# Tuning a minibinder against a Rhizobium BON domain-containing protein

The target is a BON domain-containing protein from Rhizobium.

Target sequence: MQDRPKEHGTSQQRPDAEIRQEIHERLDEDPLLDAGGIFISVIGGRVLIEGSVENDEAKHRAETHSRQVSGISGHDSNLCIRKPQ

Starting binder: SRRARRRLERRVERFLRRHPQYADEAGRFFADFLDVDEQVEFVAYIRREYAAARAEGDRAEMENLRARLARLLRRHGADEQIVRIAFDAFLN

Every structure and mutation effect here comes from prediction, not measurement.

## 1. A4R/Y45D

Problem: Binder A4, in helix 1, makes no lasting target contact, while Y45, in helix 3, rests on target F39 and G51. What does A4R/Y45D do?

Solution: Predicted affinity falls sharply, and the starting design remains the current lead. The candidate cannot be placed reliably on the target. Lost aromatic packing is a plausible cause, though the mutations are not separated.

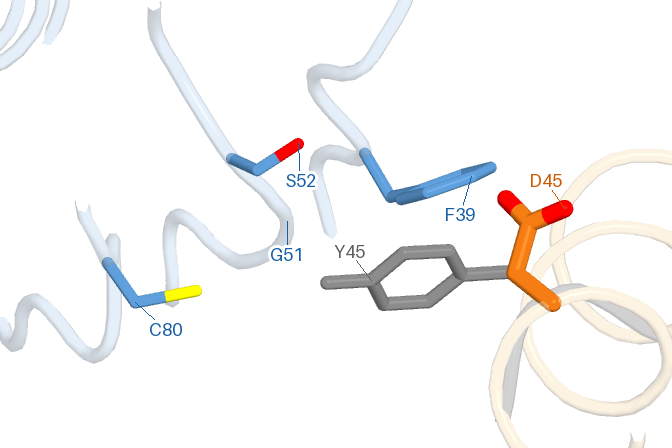
Y45D overlaid on the earlier pose, with the old side chain gray, the new one orange, and target F39 and G51 blue. Here and below, any dashes link polar atoms that lie close in one sampled model; the discussion ignores those that don't recur across predictions.

## 2. E38D

Problem: Binder E38, in helix 3, forms a salt bridge with target R20, hydrogen-bonds to H24 and the I40 backbone, and touches F39. What if E38D shortens it?

Solution: Computed binding goes up greatly, making this the current lead. D38 keeps those polar links and packs against target R20 and I40. Elsewhere, binder H76 gains a hydrogen bond to target S41, while binder R71 loses some packing. The shorter acid may seat the helix more snugly.

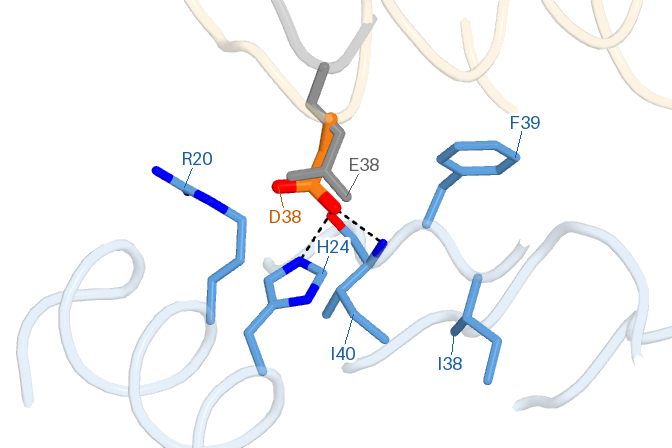
E38D beside target R20, H24 and I40.

## 3. V36W

Problem: Binder V36, in a loop, only grazes target R20. How does the bulkier V36W fare?

Solution: It is a poorer predicted binder and is dropped. W36 lies against target A17 and R20, but this added contact does not explain the decline.

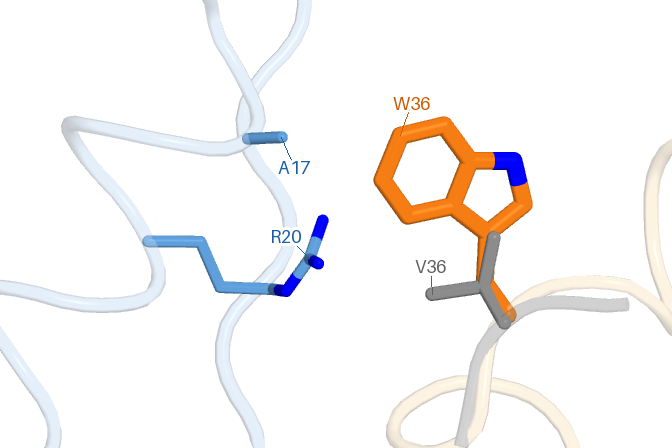
V36W near target A17 and R20.

## 4. V36L/R75K

Problem: Binder R75, in helix 4, hydrogen-bonds to target S41 and the backbones of S41 and R46, and leans on L48. Binder V36 skims target R20. What follows from V36L/R75K?

Solution: Computed binding goes down steeply, with no dependable bound arrangement. Lysine may lose arginine's hydrogen bonds while keeping a positive charge near target R46, although V36L could also contribute.

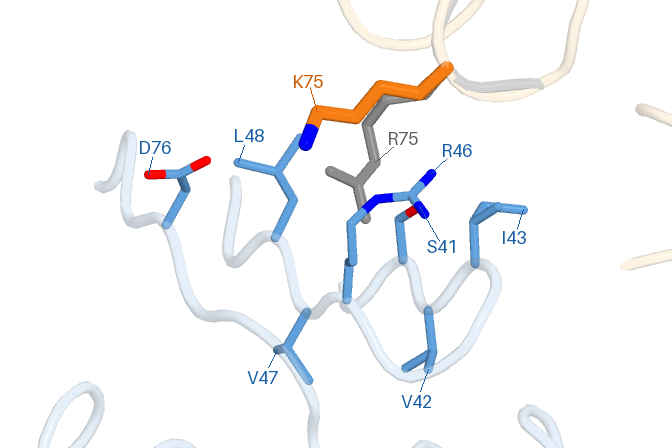
R75K overlaid on the earlier pose, by target S41, R46 and L48.

## 5. F42D

Problem: Binder F42, in helix 3, sits against target F39 and E50. What happens with F42D?

Solution: The candidate is a far poorer predicted binder, and its placement is uncertain. Aspartate probably sacrifices aromatic packing and brings a repelling charge toward target E50.

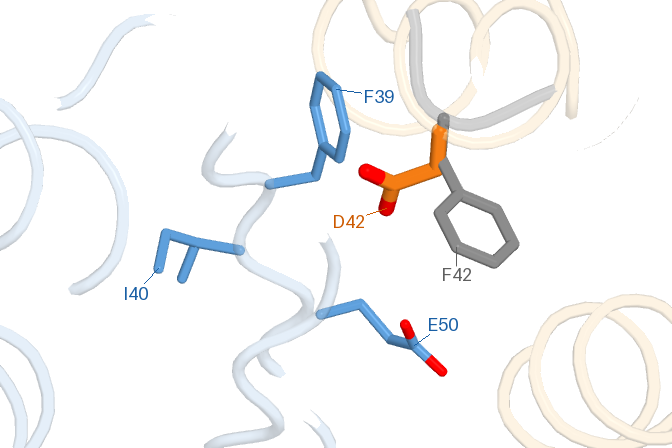
F42D overlaid on the earlier pose, by target F39 and E50.

## 6. Y45N

Problem: In the current lead, Y45 contacts target F39. What is the effect of Y45N?

Solution: Predicted affinity falls a long way, and no clear complex emerges. A small polar amide likely cannot cover target F39 as a ring does.

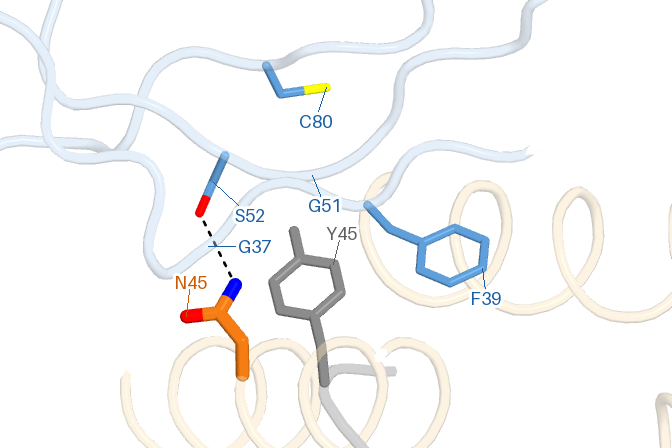
Y45N near target F39, G51 and S52.

## 7. D38P/H76N

Problem: Binder D38 engages target R20, H24 and I40, while H76, in binder helix 4, hydrogen-bonds to target S41 and touches I43. How does D38P/H76N compare?

Solution: Computed binding goes down heavily, leaving the docking unresolved. Proline removes the charge and may distort the helix, while asparagine offers less packing surface. Either could be responsible.

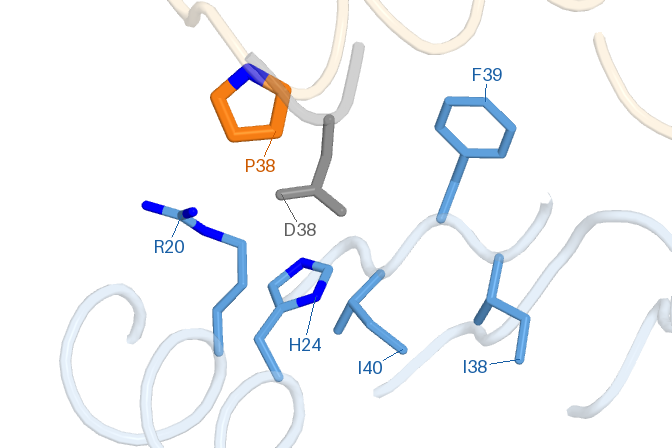
D38P beside target R20, H24 and I40.

## 8. F42L/R75V

Problem: Binder F42 meets target F39 and E50, and binder R75 reaches target S41, R46 and L48. What if both become aliphatic in F42L/R75V?

Solution: The result is a much poorer predicted binder with no trustworthy pose. Leucine may not replace the flat ring, and valine is short and poorly suited to helices. Their individual effects are unknown.

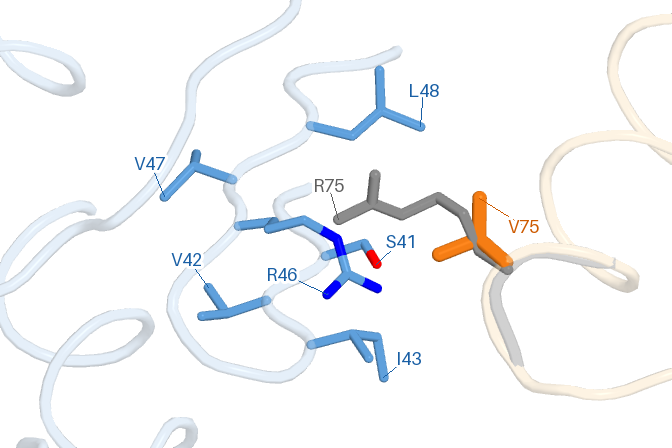
R75V overlaid on the earlier pose, by target S41, R46 and L48.

## 9. E41G/R75L

Problem: Binder E41, in helix 3, lies against target F39. Binder R75 makes its hydrogen bonds close to the positive charge of target R46. What does E41G/R75L bring?

Solution: Predicted affinity rises, and both mutations join E38D in the current lead. G41 hardly reaches target F39, while L75 nestles against target I43 and L48. Hydrophobic packing and relief from repulsion may outweigh the lost hydrogen bonds, but neither mutation is tested alone.

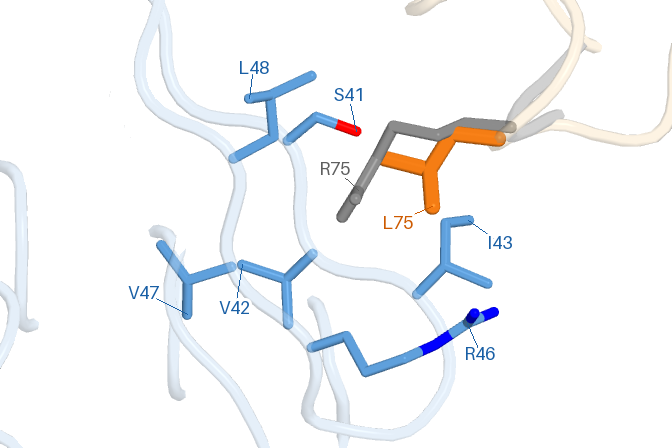
R75L among target I43, R46 and L48.

## 10. D38I/L75Q

Problem: Binder D38 makes polar links to target R20, H24 and I40, and binder L75 covers target I43 and L48. Where does D38I/L75Q take things?

Solution: Computed binding goes far down, and the binder's position becomes unclear. Isoleucine cannot make the acid's bonds, and glutamine is less hydrophobic than leucine, so both sites may suffer.

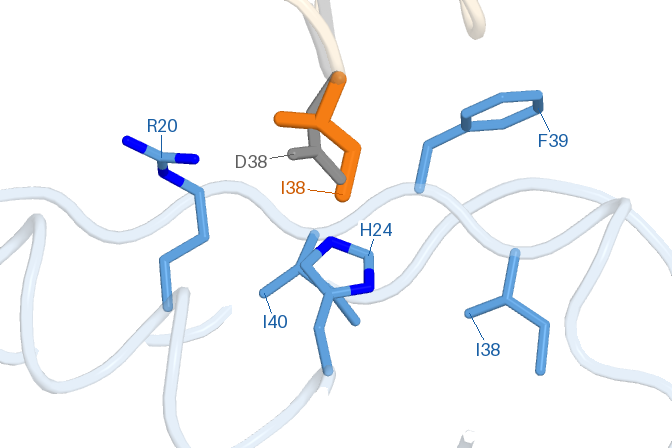
D38I overlaid on the earlier pose, by target R20, H24 and I40.

## 11. R68M

Problem: Binder R68, in helix 4, lies along target E50 and forms a salt bridge with it. How does the neutral R68M do?

Solution: Predicted affinity falls substantially. M68 touches target N78 and C80 instead, which apparently cannot make up for the lost charge pair.

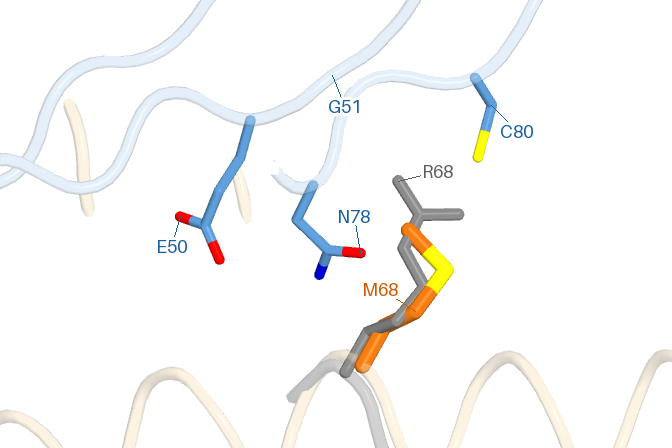
R68M near target E50, N78 and C80.

## 12. Y45F/H76E

Problem: Binder Y45 now spans target F39, G51 and S52, while binder H76 bonds to target S41 and contacts I43. What comes of Y45F/H76E?

Solution: This is a far poorer predicted binder. F45 keeps the same packing partners, while E76 still meets target I43 but loses the hydrogen bond to S41. That points toward H76E, though the missing tyrosine hydroxyl could matter too.

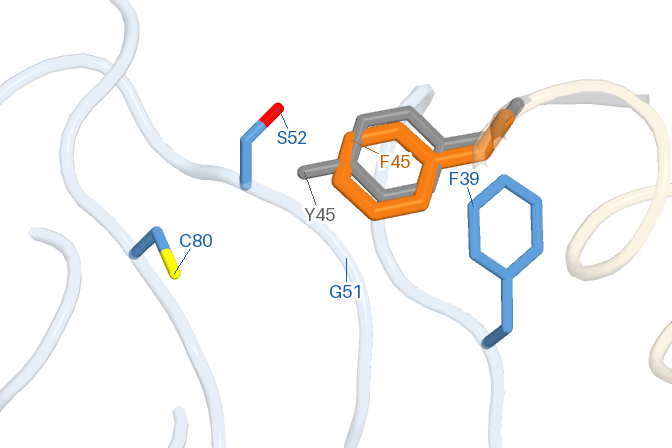
Y45F beside target F39, G51 and S52.

## 13. D35A/R71E

Problem: Binder D35, in helix 2, has no consistent target partner. Binder R71, in helix 4, touches target L48 and forms a salt bridge with D76. What does D35A/R71E change?

Solution: Computed binding goes up, and the current lead takes on both mutations. A35 still has no stable contact. E71 stays against target L48 and hydrogen-bonds to N78, despite sitting near the negative D76. That bond may help, but the contacts do not fully explain the gain or assign it to either mutation.

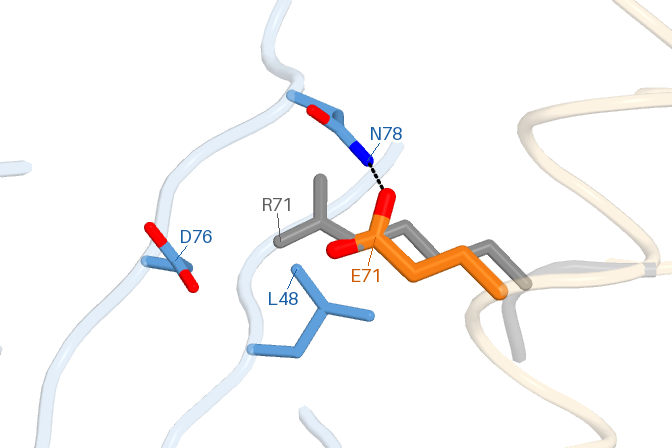
R71E among target L48, D76 and N78.

## 14. R68Q

Problem: Binder R68 now hydrogen-bonds to the backbone of target N78 as well as pairing with E50. What about the polar but uncharged R68Q?

Solution: Predicted affinity falls steeply. Q68 merely rests against target N78, and binder Y45 loses a hydrogen bond to the target G51 backbone. As with methionine, the missing salt bridge is the likely cause.

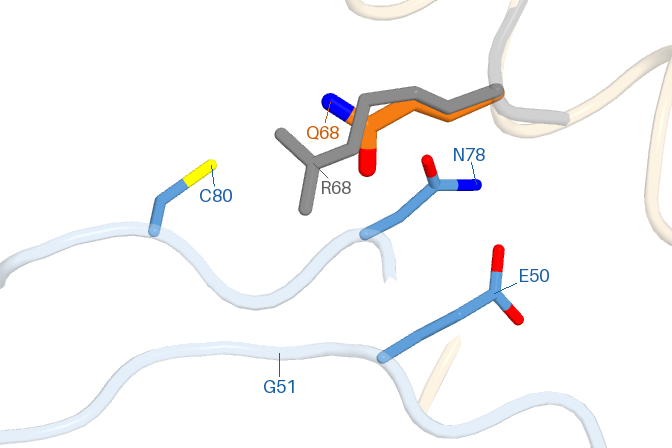
R68Q near target E50, G51 and N78.

## 15. R68M/H76R

Problem: Binder R68 engages target E50 and N78, and binder H76 meets target S41 and I43. What if R68M/H76R moves the arginine along helix 4?

Solution: Computed binding goes down sharply, with no convincing pose. R68M is already very costly alone, so this says little about H76R.

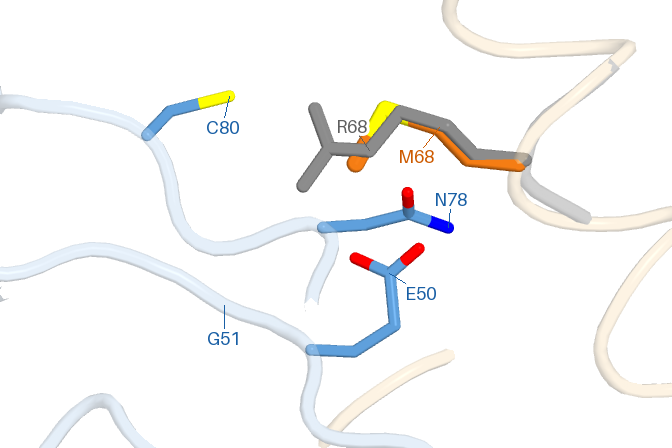
R68M overlaid on the earlier pose, by target E50, N78 and C80.

## 16. Y45A/R68Y

Problem: Binder Y45 covers target F39, G51 and S52, while binder R68 links to target E50 and N78. How does Y45A/R68Y turn out?

Solution: It is a much poorer predicted binder and cannot be positioned with confidence. Losing the ring at one site and the charge at the other probably removes two supports at once.

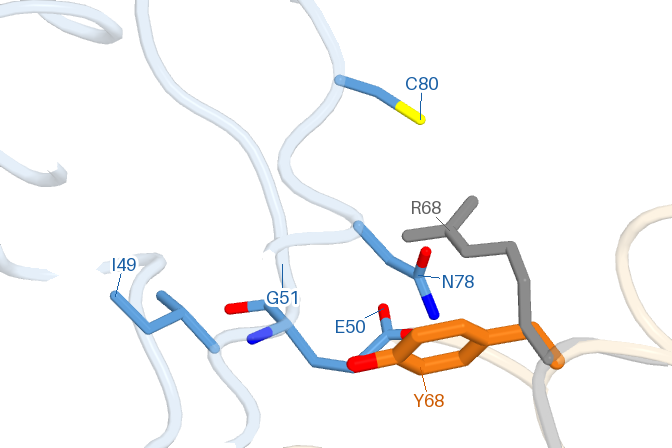
R68Y overlaid on the earlier pose, by target E50, G51 and N78.

## What this target wants

The best design is candidate 13, carrying D35A/E38D/E41G/R71E/R75L, and its predicted affinity is far above the starting design's.

Final binder: SRRARRRLERRVERFLRRHPQYADEAGRFFADFLAVDDQVGFVAYIRREYAAARAEGDRAEMENLRARLAELLRLHGADEQIVRIAFDAFLN

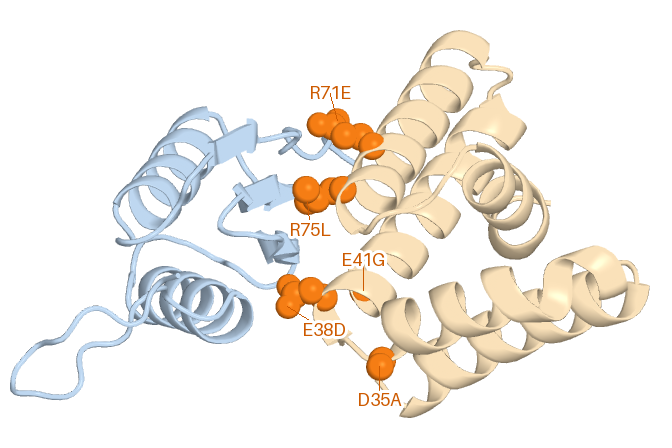
The final complex, with the target pale blue, the binder pale orange and the mutated side chains as orange spheres.

In this confidently predicted interface, binder helices 3 and 4 carry the contacts. On helix 3, the predictions favor a short acid at 38 to engage target R20, H24 and the I40 backbone, and aromatic rings at 42 and 45 around target F39.

On helix 4, they favor arginine at 68 to pair with target E50. With less certainty, because the evidence comes from paired mutations, they also favor leucine at 75 over target I43 and L48, histidine at 76 against target S41, and glutamate at 71 near target N78.

The predictions argue against small polar residues at binder positions 42 and 45, neutral replacements at 68, and tryptophan at 36. Removing the acid at 38 also looks risky, though it is only tried alongside other mutations.